Mutating a nanobody against a Streptomyces DUF6233 domain-containing protein

Target, the DUF6233 domain-containing protein: MTTTSHHGSRTPENADEERREAERRQAEERRLPPPEWLIERGLDRSSLVAVHTGDCWDPGKRQMPATREQARDAIRQQVPACSKCRPDTRLGLLE

Starting nanobody, numbered sequentially along the chain: QVQLVESVGGLVQPGDSLRLSCAASGPLFSRYNFAWFRQVPGKEREFVSHINTRGETRYADSVEGRFTISRDSAKRTVYLQMNTLAPEDTAAYYCAAWRILRTEDGGVERLRSWGQGTLVTVSS

Computed backbone of the complex, before any changes:
């Protein structure tokens, strides 16, 4: 008995269809809107360094996308608001 | 990645107006934020103005009320209208662009581009 087949059993048309489907998924993922908020993390990736708007020119290196509520919660927990892009003002968290 | 070319600046008198343009080549103009910076030789480059993807603007205190940033998607161009120019506005002016991409790992990637700069001289 021959052991396992390593060739796969796909027809050329099935492989083309699967490739086209993957390309459509990638195109749709690339259409995701940019995040409106960013949170900058420290080198340990567990600490939070600053909150930024998504249009911040200089949001640091380890930024992650954030929802509005995640950005609000971080500022309420005393994570610094970037002084240049002023997310605290845009979120309405300062008088 | 977008490439940026500023218009020719100029030599003007105090009180004059001048309009700079920044032509942006490449796809996805509407997804970029744009800014103007300026630099006097021997000093650090300083922020002048920005306009985000939604058209919201911000200005440095020293130019607010005199300068206006705008963008034109049909022409793929960003403008800086500079009114009431003073000798202190003499500098090389740089156009800048940036956008944030979401990556497959759930993070972000930042793309930035600078123009080559254009000299504006306001005689004293």
């Amino acid at each position: 008995m021959t052991t396992t087949s390593h060739h796969g059993s796909r027809t050329p048309e099935n492989a083309d269809e699967e490739r086209r489907e993957a390309e459509r998924r990638q195109a749709e993922e690339r259409r995701l809107p940019p995040p409106e908020w960013l949170i900058e993390r420290g080198l340990d990736r567990s600490s939070l360094v600053a909150v930024h708007t998504g249009d911040c020119w200089d949001p640091g290196k380890r930024q992650m996308p954030a929802t509005r509520e995640q950005a609000r919660d971080a500022i309420r927990q005393q994570v610094p608001a970037c002084s240049k892009c002023r997310p605290d003002t845009r979120l309405g968290l300062l008088e | 990645q977008v490439q940026l070319v500023e218009s020719v600046g100029g030599l003007v008198q105090p009180g004059d107006s001048l309009r700079l343009s920044c032509a942006a080549s490449g796809p996805l103009f509407s997804r970029y934020n744009f800014a103007w910076f300026r630099q006097v030789p021997g000093k650090e480059r300083e922020f002048v103005s920005h306009i985000n993807t939604r058209g919201e603007t911000r200005y440095a205190d020293s130019v607010e009320g005199r300068f206006t940033i705008s963008r034109d998607s049909a022409k793929r161009t960003v403008y800086l209208q500079m009114n009431t120019l003073a000798p202190e506005d003499t500098a090389a002016y740089y156009c800048a662009a940036w956008r944030i991409l979401r990556t497959e790992d759930g993070g972000v990637e930042r793309l930035r581009s600078w123009g080559q700069g254009t000299l504006v001289t306001v005689s004293s």

Every structure and binding outcome here is a computational prediction, not a measurement.

The first step puts glutamate in place of the binder's Asn52 (CDR2) and isoleucine in place of Arg102 (CDR3). The variant is predicted to bind less strongly than the starting design, our initial reference. Asn52 hydrogen-bonds to target Asp55, while Arg102 lies against target Leu32 and Pro35 and hydrogen-bonds to the Pro33 backbone. The variant has no reliable placement, but glutamate could plausibly repel Asp55, and an isoleucine side chain cannot hydrogen-bond.

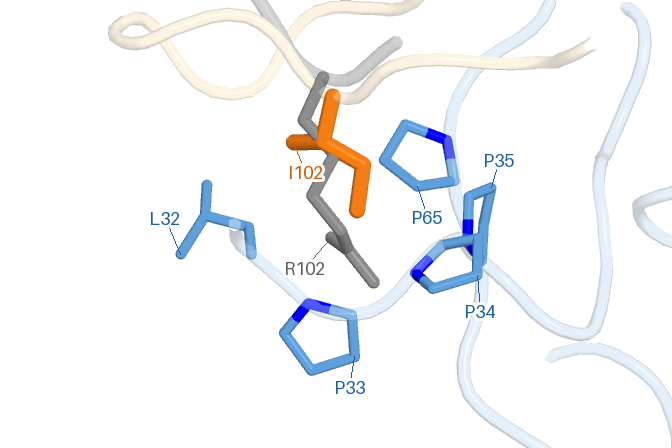
Isoleucine in place of Arg102 near target Leu32, Pro33 and Pro35, with the old side chain gray, the new one orange and target residues blue. Throughout, dashed lines are the polar contacts of just the one model drawn; the description keeps to bonds found in a majority of the models.

Next come phenylalanine in place of Leu28 (CDR1) and aspartate in place of Arg58 (CDR2). These increase predicted affinity, and the variant becomes the reference. Leucine has no stable contact, whereas the larger ring rests on Arg25 and Glu28 of a target helix. That probably outweighs two losses: Arg58's hydrogen bond to the target's Lys84 backbone, and binder Glu56's salt bridge to target Arg90.

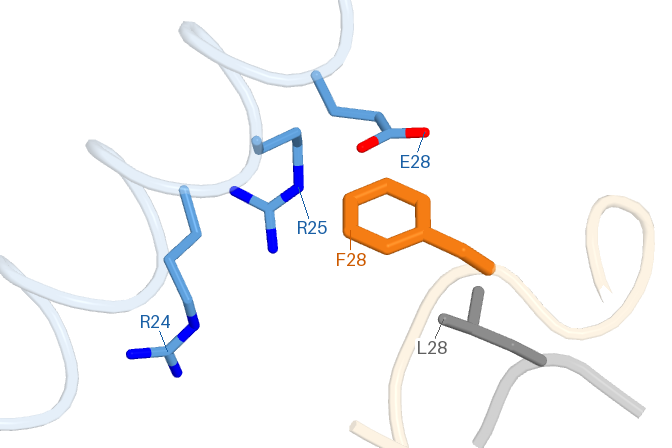
Phenylalanine in place of Leu28, near target Arg24, Arg25 and Glu28.

Proline in place of the binder's Ile100 (CDR3) is a predicted loss for binding. Both residues touch target Pro35, but binder Arg31 and Arg99 lose their salt bridges to target Glu28. Proline restricts the backbone, so it may reshape the loop.

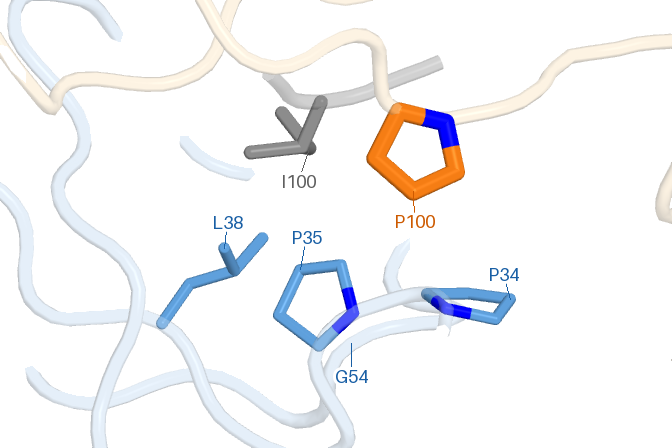
Proline in place of Ile100, near target Pro34 and Pro35.

With lysine in place of both Leu101 and Arg110 in CDR3, the variant is expected to bind about as strongly as the reference, which stays. Position 101 trades contact with target Arg31 for a salt bridge to target Glu29. Position 110 leaves target Trp57 and Pro59 and hydrogen-bonds to the Gly60 backbone instead. Gains and losses may cancel.

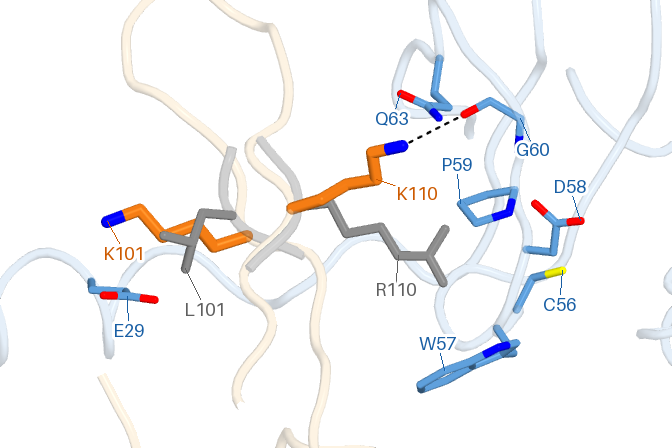
Lysines in place of Leu101 and Arg110, near target Glu29, Trp57, Pro59 and Gly60.

Glutamate in place of the binder's Phe28 decreases computed affinity. The ring's contacts with target Arg25 and Glu28 vanish, and the glutamate finds no lasting partner. This lone mutation suggests that covering the helix matters more than offering its arginines an opposite charge.

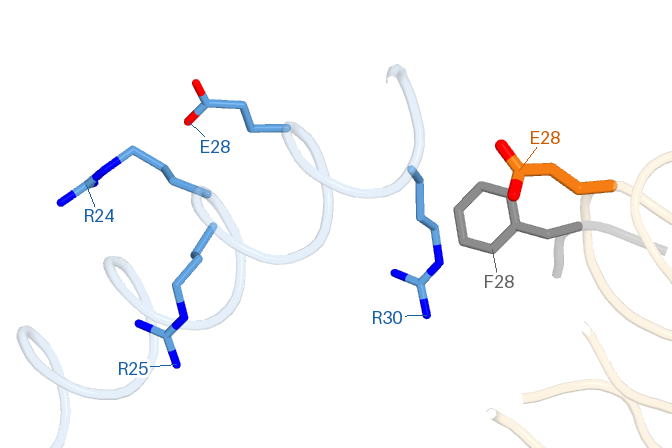
Glutamate in place of Phe28, near target Arg24, Arg25 and Glu28.

Leucine in place of Phe28, with arginine in place of Gly106 (CDR3), is a modelled loss. Leucine again fails to settle on the helix, and both binder salt bridges to target Glu28 disappear. Arginine, like glycine, only grazes target Pro65, so the missing ring is the likelier cause.

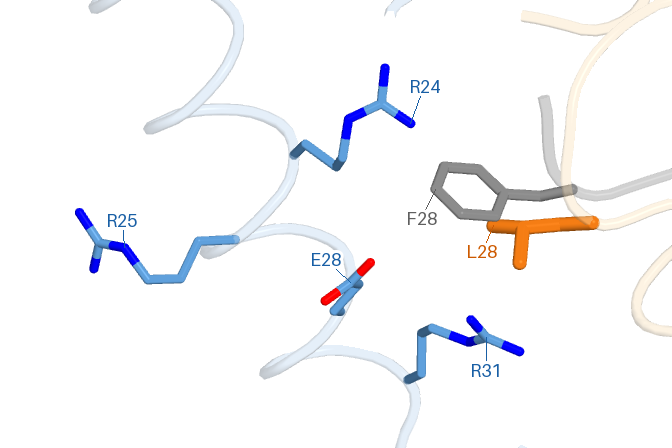
Leucine in place of Phe28, near target Arg25 and Glu28.

Now take lysine in place of Arg99 and glutamine in place of Ile100, both in CDR3. Predicted binding is far weaker than the reference's. Lysine keeps the salt bridge to target Glu28, and glutamine keeps contact with target Pro35 while adding hydrogen bonds to the Gly54 and Cys56 backbones. Binder Leu101 leaves target Arg31, but the contacts hardly explain so large a drop.

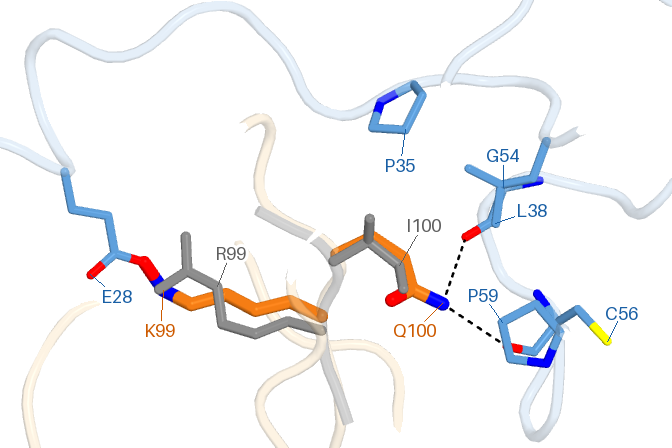
Lysine in place of Arg99 and glutamine in place of Ile100, near target Glu28, Pro35, Gly54 and Cys56.

Valine in place of Phe28 and glycine in place of Arg110 lower the binder's predicted affinity. The small valine touches target Glu28 but not Arg25. Glycine gives up Arg110's contacts with target Trp57 and Pro59, although binder Arg112 takes over the hydrogen bond to the Trp57 backbone. Either truncation could be responsible.

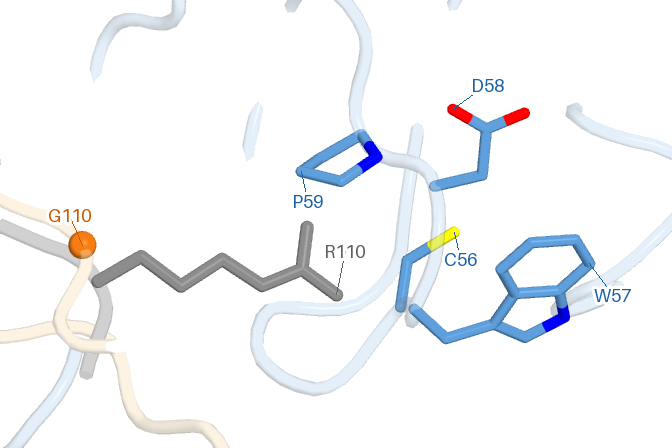
Glycine in place of Arg110, near target Trp57 and Pro59.

Tyrosine in place of Asn52, with histidine in place of Trp98 (CDR3), is a large computed loss. Tyrosine lies against target Asp55 and Cys56 without asparagine's hydrogen bond. Histidine still touches target Trp57, but leaves Asp55 and hydrogen-bonds to the Cys56 backbone instead. Asp55 thus loses two hydrogen bonds, which may be costly for an acidic residue within an interface.

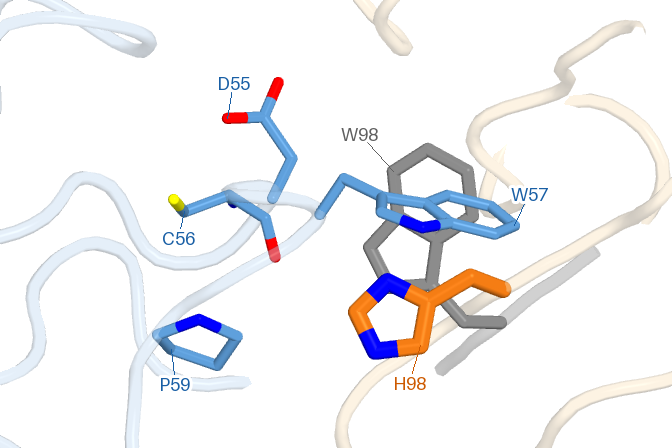
Histidine in place of Trp98, near target Asp55, Cys56 and Trp57.

The variant with glycine in place of Pro27 (CDR1) and threonine in place of Ile100 is predicted to bind more strongly, and becomes the reference. Neither residue at 27 holds the target, and threonine meets target Pro35 as isoleucine does, so the contacts give no explanation. Glycine might loosen CDR1 usefully, or the smaller, still branched threonine might fit better.

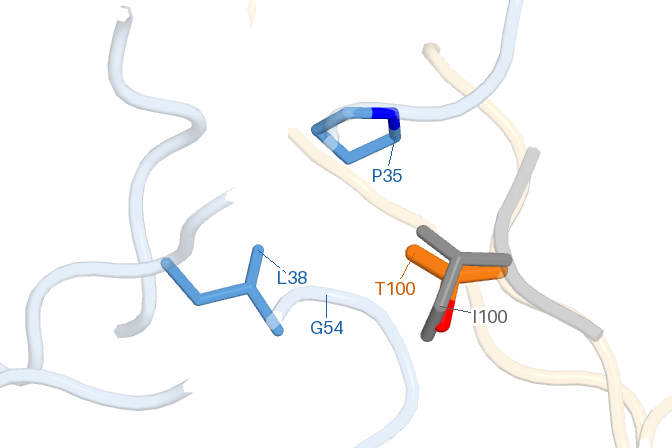
Threonine in place of Ile100, near target Pro35, Leu38 and Gly54.

Threonine in place of Leu101 and phenylalanine in place of Arg112, both in CDR3, leave modelled affinity about unchanged and are not kept. Their respective contacts with target Arg31 and Trp57 become marginal, suggesting that neither contact is essential.

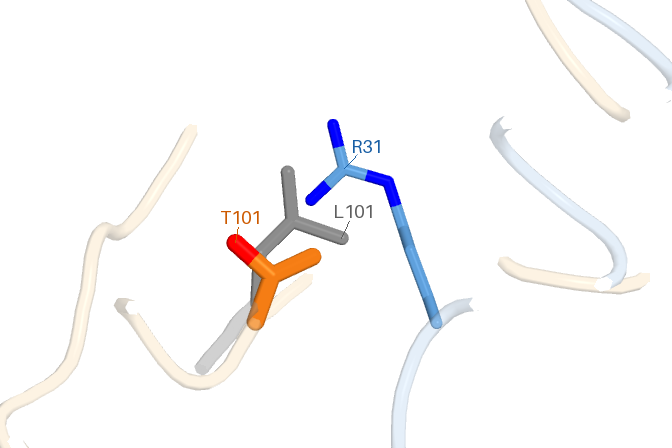
Threonine in place of Leu101, near target Arg31.

In CDR1, arginine in place of Phe28 and tyrosine in place of Arg31 are a predicted loss. The nanobody shifts on the target. Position 28 gives up target Arg24, Arg25 and Glu28, and the binder's salt bridges to Glu28 break. Tyrosine hydrogen-bonds to the target's Arg31 backbone and lies along Leu32, Pro33 and Pro34, apparently too little compensation for releasing the helix.

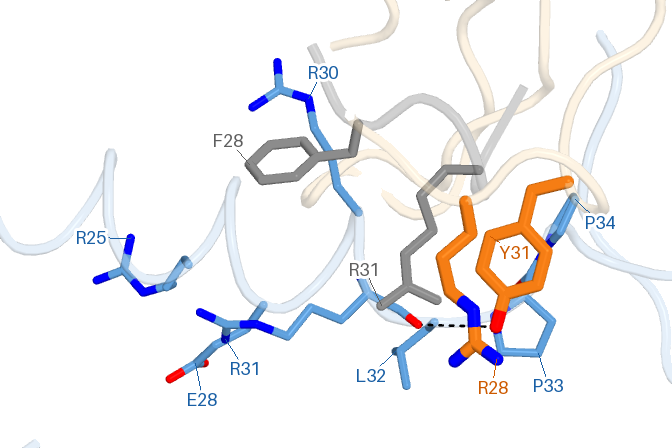
Arginine in place of Phe28 and tyrosine in place of Arg31, near target Arg25, Glu28 and Arg31 through Pro34.

With serine in place of Phe28 and valine in place of Trp98, the variant is expected to bind far less strongly than the reference. One ring covers the target helix and the other target Asp55 and Trp57, and without both no dependable complex emerges. The small replacements presumably cannot fill either space.

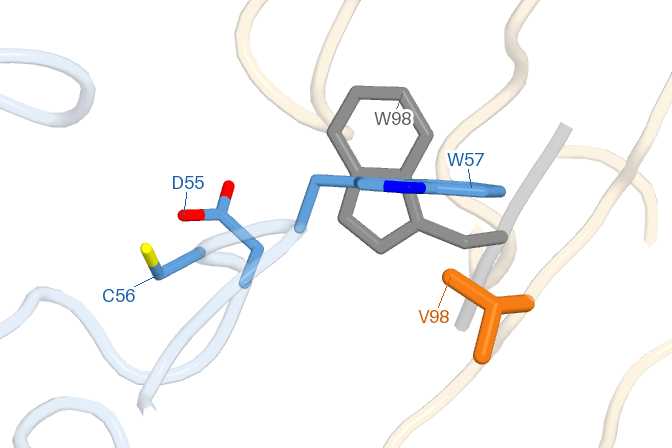
Valine in place of Trp98, near target Asp55, Cys56 and Trp57.

Isoleucine in place of the binder's Arg31 and glycine in place of Arg99 sharply decrease predicted affinity. Both arginines form salt bridges to target Glu28, and neither replacement keeps a steady contact. Removing the repulsion between Arg99 and the target's Arg31 evidently does not make up for this.

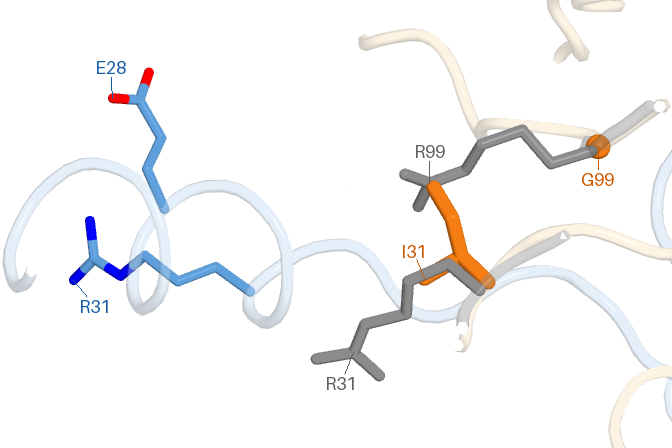
Isoleucine in place of Arg31 and glycine in place of Arg99, near target Glu28 and Arg31.

Glycine in place of Asn33 (CDR1), with isoleucine in place of Val108 (CDR3), is a large modelled loss. Asn33 only brushes target Asp55, glycine has no stable contact, and isoleucine meets target Gln63 and Pro65 as valine does. Elsewhere, binder Arg31 loses its salt bridge and Leu101 leaves target Arg31, so the damage may be indirect.

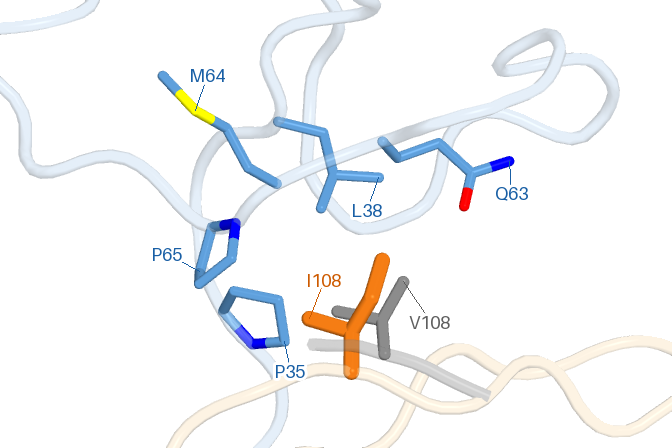
Isoleucine in place of Val108, near target Leu38, Gln63 and Pro65.

The variant with glutamine in place of Arg112 is predicted to bind more strongly, and becomes the reference. Arginine lies against target Trp57, whereas glutamine has no persistent contact, so no new interaction explains the gain. Phenylalanine here, paired with another mutation, also removed the charge without a gain, so a smaller polar side chain may simply fit better.

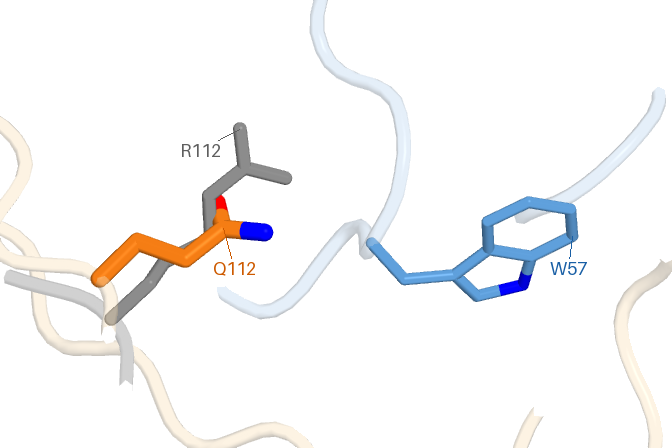
Glutamine in place of Arg112, near target Trp57.

Lysine in place of Trp98 and methionine in place of Arg110 greatly reduce computed affinity. Lysine touches target Trp57 and hydrogen-bonds to its backbone, but lacks tryptophan's contacts with Asp55 and Cys56. Methionine keeps target Pro59 but cannot make arginine's hydrogen bonds to the Cys56 and Trp57 backbones. The nanobody shifts, and its Phe28 and Arg31 release target Glu28.

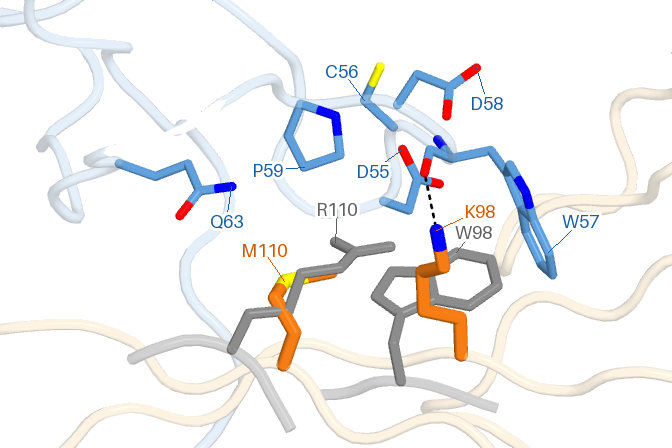
Lysine in place of Trp98 and methionine in place of Arg110, near target Asp55, Cys56, Trp57 and Pro59.

The best design overall carries Gly27, Phe28, Asp58, Thr100 and Gln112. It is predicted to bind far better than the start, with a confidently modelled interface.

Final nanobody: QVQLVESVGGLVQPGDSLRLSCAASGGFFSRYNFAWFRQVPGKEREFVSHINTRGETDYADSVEGRFTISRDSAKRTVYLQMNTLAPEDTAAYYCAAWRTLRTEDGGVERLQSWGQGTLVTVSS

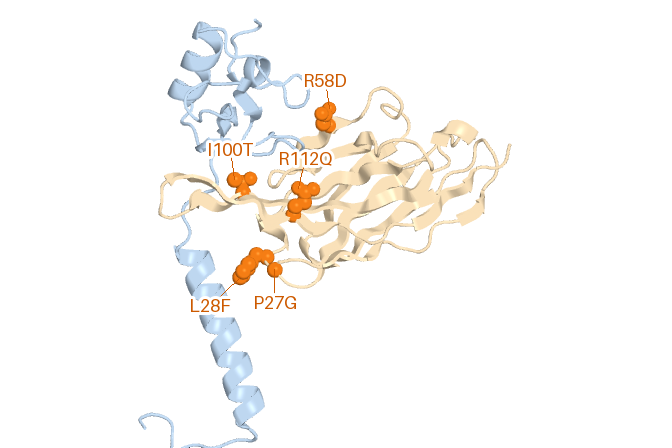
The whole final complex, with the target pale blue, the binder pale orange and side chains that differ from the start as orange spheres.

The predictions favor a binder that holds two target patches at once. On the helix around Arg25 and Glu28, they favor an aromatic ring at binder position 28 and positive side chains, here Arg31 and Arg99, paired with target Glu28. On the loop from Asp55 to Pro59, they favor the broad ring of binder Trp98, a neutral hydrogen-bond donor such as Asn52, and a donor to the target backbone such as Arg110, with framework Phe37 and Phe47 against target Trp57. Binder Arg102 and Thr100 cover target Pro35, and Val108 meets target Leu38, Gln63 and Pro65.

The predictions also favor glutamine over arginine at binder position 112, and tolerate some change at 101. They disfavor small or charged residues at 28, proline at 100, and losing both salt bridges to target Glu28. Every variant that replaces Trp98 or Asn52 is predicted to bind more weakly, although each carries a second mutation that may share the blame.